# Nanobody variants against an archease domain-containing protein

The target is an archease domain-containing protein from Euryarchaeota.

Target sequence: MSFEERDHTADILMHIRADGPAGLFADAGHALMKIMYKGTAKPLQEITITAAGPTLDHLLHVFLSDLLFESEVRNLVFCEFEFIFGEGEVTAILRGEPFNPSVHGGGAEVKGISWHGLFIKSEQDGLTCDILFDV

Starting nanobody, numbered sequentially along the chain: QVQLVESGGGLVQAGGSLRLSCAASGFTVSDYQMAWYRQAPGKQRELVAAIITSGSPYYADFVKGRFTISRGNAKNTVYLQMNSLSVEDTAVYYCATNEITPDPRPKMYWGQGTQVTVSS

Predicted starting complex, target first:
């Protein structure tokens, strides 16, 4: 008997490195979109989301969870991210376009963003973080 | 040392205009996010407008095209032009910047605030 479980859709671990918080959050957002969608998107529409939390780690997790939700609910593929950091909160300005199956289809279903091992570390050259996406 | 000093507040009638200024020292305003927040009595502080390092502006929904944020790089100053003011705009307005160094916890630097009072 021969059958193969495809390379299982094991959760995806991304290592993110950036000079500062805005770059780290932007790279994390791009990583999520690259998992969910194929192709590229144009910045035709803009929405704003606000995440709150006691630490930058919390803010990142809430941001990514909200980004996932908004992308699915609005059927939008985001390609640009800008951030306004405040005390215990972040406002994300998201730009993208409606999902087009011919362009953006064929990505993975993301079920959530894991809290496991989610720590932003300060290093001499900036910030690093490992993010585990549940697929 | 980072310092932010707001000016330009005052009493104005509804429909009027004010221009707020935020003079910065200890850093270059074009290198960092700059923002205006406001706090009315009994309310939480809320974001009004921001200008990102790229020069892109952001405005809260309640602004509805009435305010314009800008930078005067030669004077290291951020401005908020406020037009078509209503009584709901009465608040203390604060200039802020969020980040001077990489830090896992966001740190805000605030000015002292300038009072804006809109009378009907």
């Amino acid at each position: 008997m021969s059958f193969e479980e495809r390379d299982h859709t094991a959760d995806i671990l991304m290592h993110i490195r950036a000079d500062g918080p805005a770059g780290l959050f932007a790279d994390a957002g791009h990583a999520l979109m690259k998992i969910m969608y194929k192709g590229t998107a144009k910045p035709l529409q803009e929405i704003t989301i606000t995440a709150a939390g006691p630490t930058l780690d919390h803010l990142l997790h809430v941001f990514l969870s909200d980004l996932l939700f908004e992308s699915e609910v609005r059927n939008l593929v985001f390609c640009e991210f800008e951030f306004i950091f405040g005390e215990g909160e972040v406002t994300a300005i998201l730009r993208g376009e409606p999902f087009n199956p011919s362009v953006h289809g064929g990505g993975a279903e993301v079920k959530g963003i894991s809290w496991h091992g989610l720590f932003i570390k300060s290093e001499q050259d900036g910030l690093t973080c490992d993010i585990l996406f549940d697929v | 040392q980072v310092q932010l000093v707001e000016s330009g507040g005052g009493l104005v009638q509804a429909g009027g205009s004010l221009r707020l200024s935020c003079a910065a020292s200890g850093f270059t305003v074009s290198d960092y996010q700059m923002a205006w927040y406001r706090q009315a009595p009994g309310k939480q502080r809320e974001l009004v407008a921001a200008i990102i390092t790229s020069g892109s502006p952001y405005y809260a929904d309640f602004v509805k095209g009435r305010f314009t944020i800008s930078r005067g790089n030669a004077k290291n100053t951020v401005y908020l032009q406020m037009n078509s003011l209503s009584v709901e705009d009465t608040a203390v307005y604060y200039c802020a910047t969020n980040e001077i160094t990489p830090d896992p916890r966001p740190k805000m630097y605030w000015g002292q605030g300038t009072q804006v009072t809109v009378s009907s």

All structures and binding effects described here are computed, and none has been measured.

## Side chains in CDR2 and CDR3

What does Ile52Leu do in the binder's CDR2? Predicted binding is about the same, so the starting design remains the incumbent, the best design so far. The replacement moves a branch within a hydrophobic side chain, but neither version is placed reliably enough on the target to compare contacts.

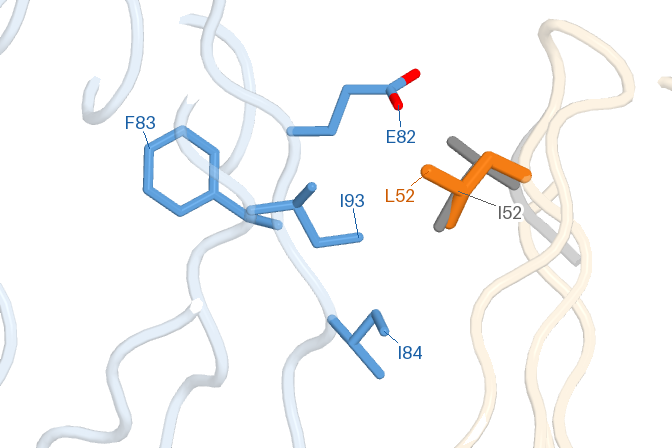
Ile52Leu near target Glu82, Phe83, Ile84 and Ile93, with the old side chain gray, the new one orange and target residues blue. These views use one predicted model apiece and draw its polar contacts as dashes; some don't hold up in repeat predictions, and the text doesn't count them.

How does Ala50Leu, also in CDR2, fare? The modelled interaction gets weaker, and Ala50 stays. Leucine may be too bulky here, although without a dependable pose for either design that is only a guess.

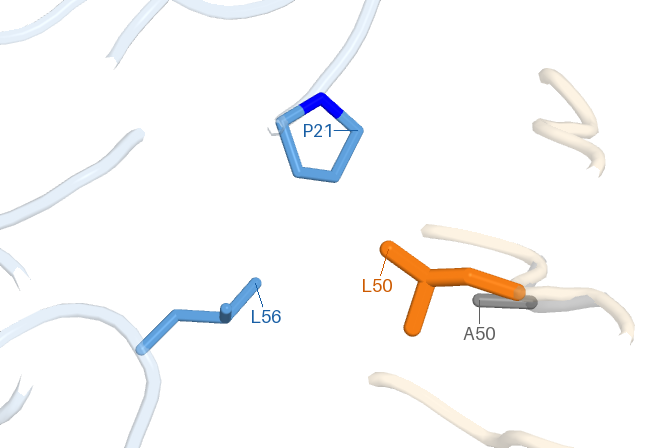
Ala50Leu with target Pro21 and Leu56, the old binder overlaid on the new pose.

What happens with Ile100Phe in CDR3? Predicted binding is stronger, and this candidate becomes the incumbent. The previously uncertain complex now has a credible pose, with Phe100 against target Pro21 and Phe85. A broad aromatic ring probably covers this hydrophobic patch better than isoleucine can.

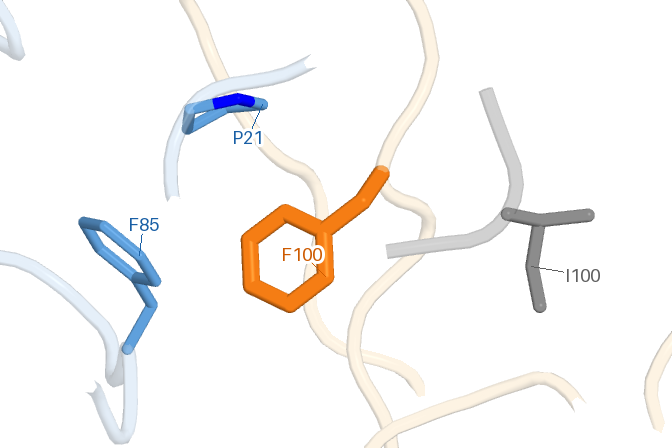
Ile100Phe with target Pro21 and Phe85, the old binder overlaid on the new pose.

Does Tyr58His in CDR2 make a difference? The modelled interaction is essentially unchanged, so Tyr58 is retained. Tyrosine lies across target Thr48, Ile84, Thr91 and Ile93, whereas the smaller histidine reaches only the isoleucines. The threonine contacts seem to add little in this setting.

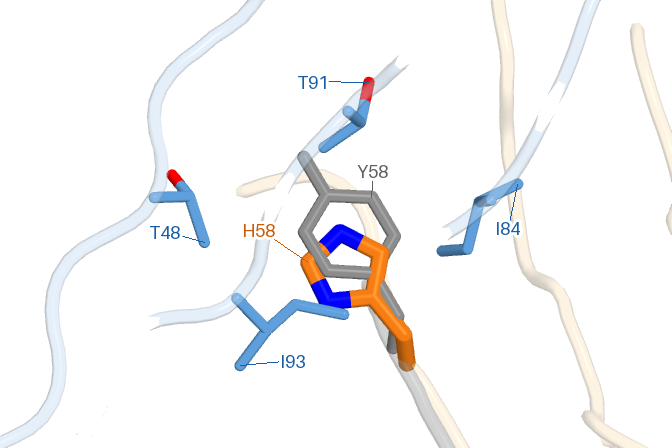
Tyr58His beside target Thr48, Ile84, Thr91 and Ile93.

What follows from Asn98Asp in CDR3? Predicted binding is far weaker, and the incumbent stands. Asn98 hydrogen-bonds to the backbone of target Phe85, while the aspartate version has no reliable pose. Aspartate has a similar shape but cannot donate a side-chain hydrogen bond, and its negative charge may be especially costly to bury against a strand.

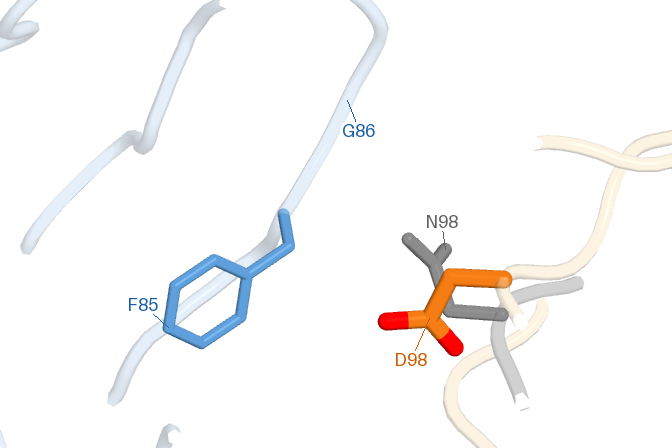
Asn98Asp beside target Phe85 and Gly86.

And Pro104Leu, further along CDR3? The modelled interaction gets much stronger, and Leu104 is carried forward with Phe100. Proline only grazes target Leu56, Ile120, Ser122 and Leu127; leucine nestles against target Leu56, Ile120 and Leu127. Filling this hydrophobic patch apparently outweighs the losses elsewhere: binder Leu47 leaves target Ile84, and hydrogen bonds disappear between the binder's Pro102 backbone and target Ser122, and between binder Trp110 and target Glu87.

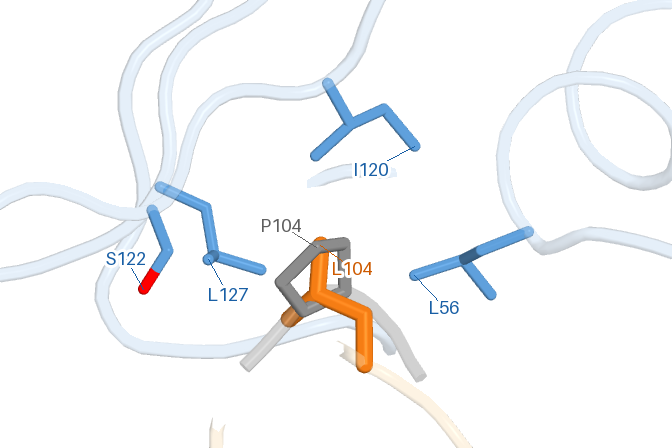
Pro104Leu among target Leu56, Ile120, Ser122 and Leu127.

## CDR2 beside target Glu82

How does Ile52Leu behave in this incumbent? Predicted binding is weaker, so isoleucine stays. Both side chains rest against target Glu82, and the contacts do not explain the difference.

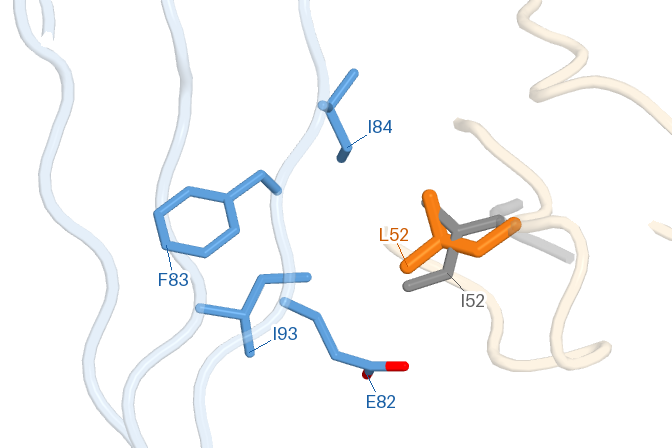
Ile52Leu with target Glu82, Phe83, Ile84 and Ile93.

What is the effect of nearby Ser54Tyr? It makes the modelled interaction far weaker and is dropped. Ser54 hydrogen-bonds to target Glu82, but tyrosine finds no lasting contact. Binder Ser56 also loses its bond to that glutamate, while binder Ile52 shifts from it to target Ile84, which binder Leu47 now touches too. A short hydroxyl side chain seems to fit beside the carboxylate, where a large ring disturbs its neighbours.

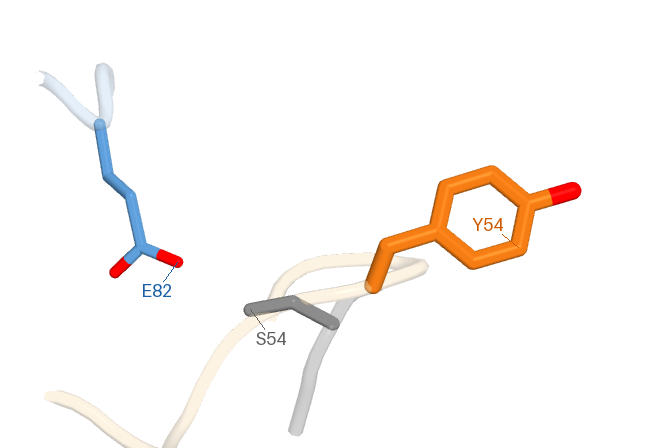
Ser54Tyr beside target Glu82.

## CDR3 and the target's helices and strands

What does Phe100Leu do? Predicted binding is much weaker, and Phe100 is kept. In the incumbent, its ring spans target Pro21 and Leu56, both in helices, and target Phe85 in a strand. Leucine keeps only Pro21 of these and adds target Leu127, while binder Leu104 trades target Leu56 and Leu127 for Ser122. Hydrophobicity alone appears insufficient at position 100, since both leucine and isoleucine trail phenylalanine.

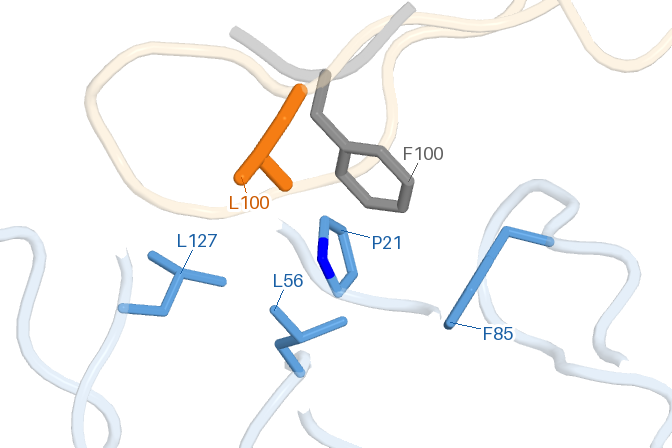
Phe100Leu among target Pro21, Leu56, Phe85 and Leu127.

How does Tyr58Leu + Phe100His + Pro106Arg compare? The modelled interaction gets far weaker, leaving the incumbent in place. Beforehand, Tyr58 covers target Thr48, Ile84 and Thr91, Phe100 fills its hydrophobic patch, and Pro106 skims target Gly86 and Glu87. Afterwards, no trustworthy pose emerges. A polar histidine in that patch is a plausible cause, but the replacements cannot be judged separately.

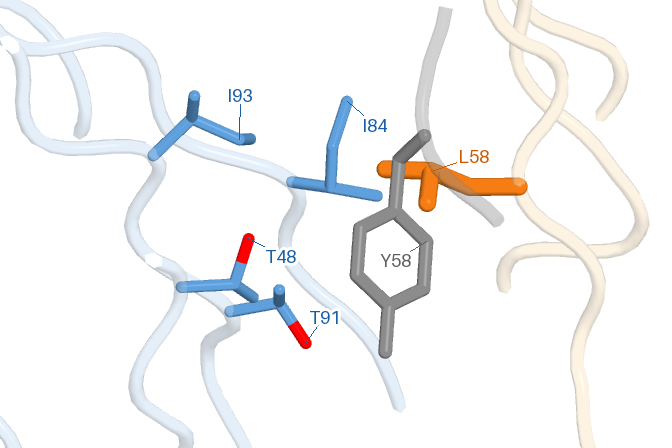
Tyr58Leu beside target Thr48, Ile84, Thr91 and Ile93.

What about Phe100Trp + Pro102Asp + Leu104Asn, all in CDR3? Predicted binding is far weaker, and none is adopted. Tryptophan keeps phenylalanine's partners, and aspartate, like proline, just brushes target Ser122. Asn104 still meets target Leu56 and gains a hydrogen bond to target Ser122, but loses target Ile120 and Leu127. Lost hydrophobic packing could explain the decline, though the larger ring or new charge may contribute.

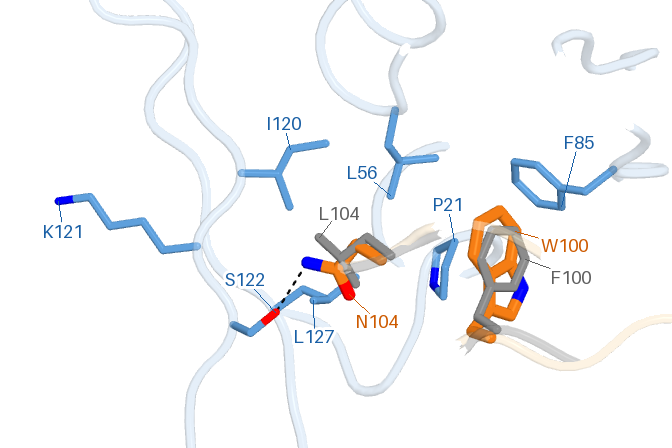
Leu104Asn and Phe100Trp with target Pro21, Leu56, Phe85, Ile120, Ser122 and Leu127.

## The CDR loops along the target's strands

What comes of Ser56Trp + Tyr58Thr + Pro102Thr? The modelled interaction gets much weaker, and the candidate is set aside. In the incumbent, binder Ser56 hydrogen-bonds to target Glu82 and Arg95, Tyr58 lies across the strands, and Pro102 scarcely reaches target Ser122. The candidate cannot be placed with confidence. Crowding at binder position 56 and losing the ring at 58 are possible causes, neither isolated here.

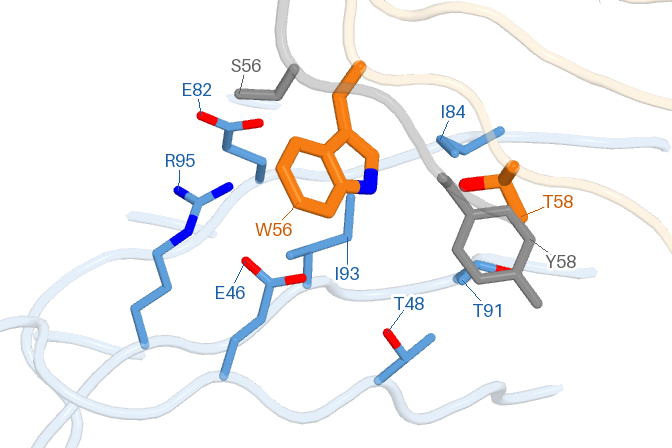
Tyr58Thr and Ser56Trp with target Thr48, Glu82, Ile84, Thr91, Ile93 and Arg95.

Where does Gln33Val + Ile52Lys + Leu104Val rank? Far below the incumbent in predicted binding, so nothing is carried forward. Gln33 in CDR1 leans on target Ile84 and hydrogen-bonds to the backbone of target Phe85; Ile52 meets target Glu82, and Leu104 occupies its hydrophobic patch. The candidate's pose is uncertain. The valines may be too short to preserve the old contacts, and any attraction between lysine and the glutamate evidently fails to compensate.

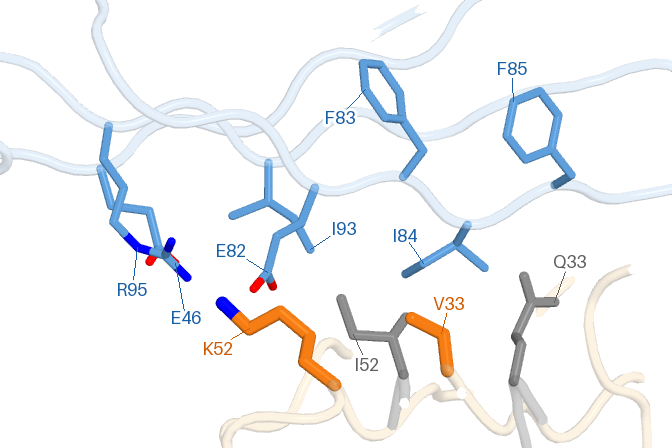
Ile52Lys and Gln33Val with target Glu82, Phe83, Ile84, Phe85, Ile93 and Arg95.

How does CDR2 respond to Ser54Arg + Ser56Gly + Tyr58Phe? Predicted binding is much weaker, and the incumbent holds. Arg54 and Gly56 hardly touch target Glu82, and the serines' hydrogen bonds to target Glu82 and Arg95 are gone. Phe58 keeps tyrosine's partners and adds target Ile93, while binder Leu47 gains target Ile84. The missing hydrogen bonds are the likeliest explanation, although no single replacement can be blamed.

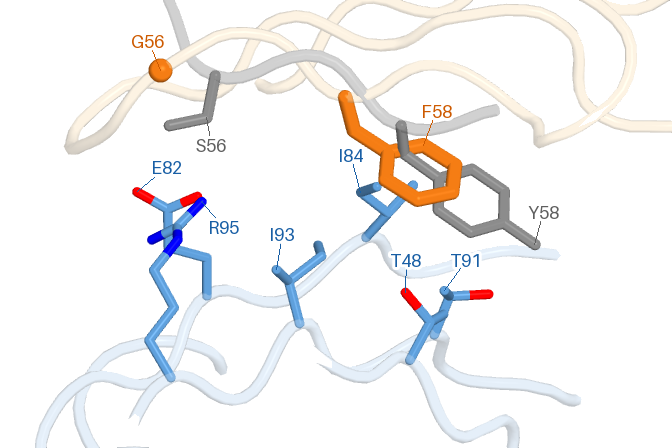
Tyr58Phe and Ser56Gly with target Thr48, Glu82, Ile84, Thr91, Ile93 and Arg95.

What does Pro57Thr do in the same loop? The modelled interaction gets stronger, and Thr57 joins the incumbent. Both residues make only glancing contact with target Ile93, so the contacts offer no explanation. Removing proline's backbone constraint might let CDR2 settle more comfortably.

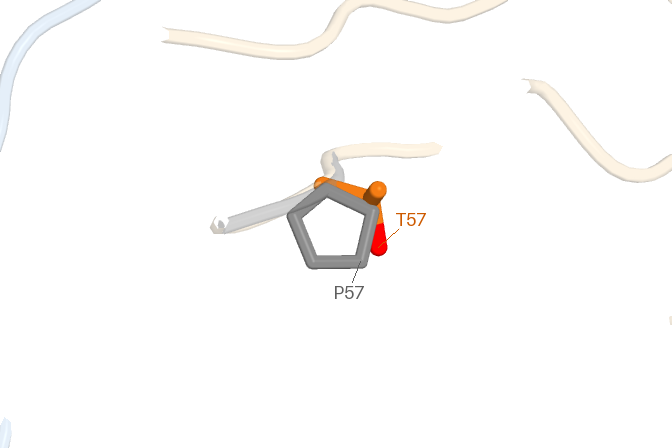
Pro57Thr, with no target residue close enough to draw.

What results from Ile52Leu + Asn98Met + Pro106Val? Predicted binding is stronger, and all three are adopted. Leu52 reaches target Phe83 and Ile84 as well as Glu82. Met98 packs against target Phe85 in place of asparagine's hydrogen bond to its backbone, and Val106 sits against target Gly86 and Glu87, which proline only skimmed.

Broader packing plausibly explains the gain, but the credit belongs to the set, particularly as Ile52Leu alone was neutral or unfavourable. The hydrogen bond at position 98 is dispensable here, which suggests that charge was aspartate's main problem.

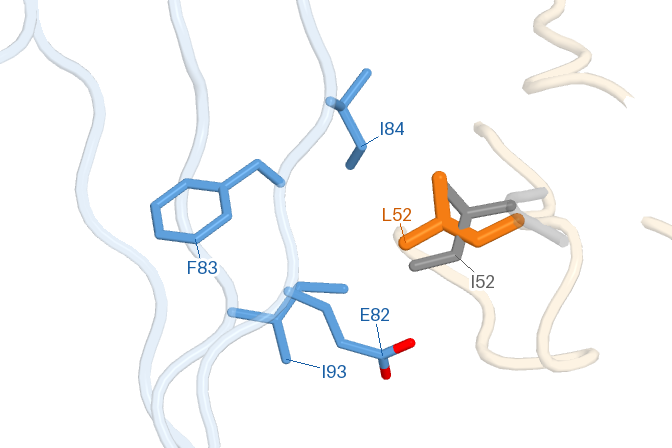
Ile52Leu alongside target Glu82, Phe83, Ile84 and Ile93.

## The whole interface

The best design overall carries Ile52Leu + Pro57Thr + Asn98Met + Ile100Phe + Pro104Leu + Pro106Val. Its predicted binding is far stronger than the starting design's, and its interface is modelled with confidence.

Its sequence: QVQLVESGGGLVQAGGSLRLSCAASGFTVSDYQMAWYRQAPGKQRELVAAILTSGSTYYADFVKGRFTISRGNAKNTVYLQMNSLSVEDTAVYYCATMEFTPDLRVKMYWGQGTQVTVSS

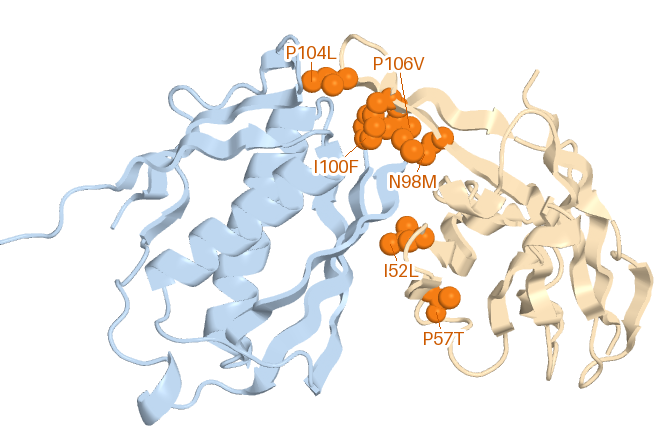
The final complex, with the target pale blue, the binder pale orange and side chains that differ from the start as orange spheres.

The predictions favour substantial hydrophobic side chains in CDR3: phenylalanine at 100 against target Pro21, Leu56 and Phe85, and leucine at 104 against target Leu56, Ile120 and Leu127. In CDR2, they favour small hydrogen-bonding residues, with serines at 54 and 56 engaging target Glu82 and the latter also reaching target Arg95.

Binder Gln33, Ala50 and Tyr58 gather around target Ile84, with histidine tolerated at 58 in the one setting tried. Threonine is preferred to proline at binder position 57, and Leu52, Met98 and Val106 are favoured as a group.

The predictions argue against aspartate at binder position 98, leucine at 50, tyrosine at 54, proline at 104, and leucine or isoleucine at 100. Less certainly, because the evidence comes from combined replacements, they discourage polar or shorter side chains at 104 and giving up the serine at 56.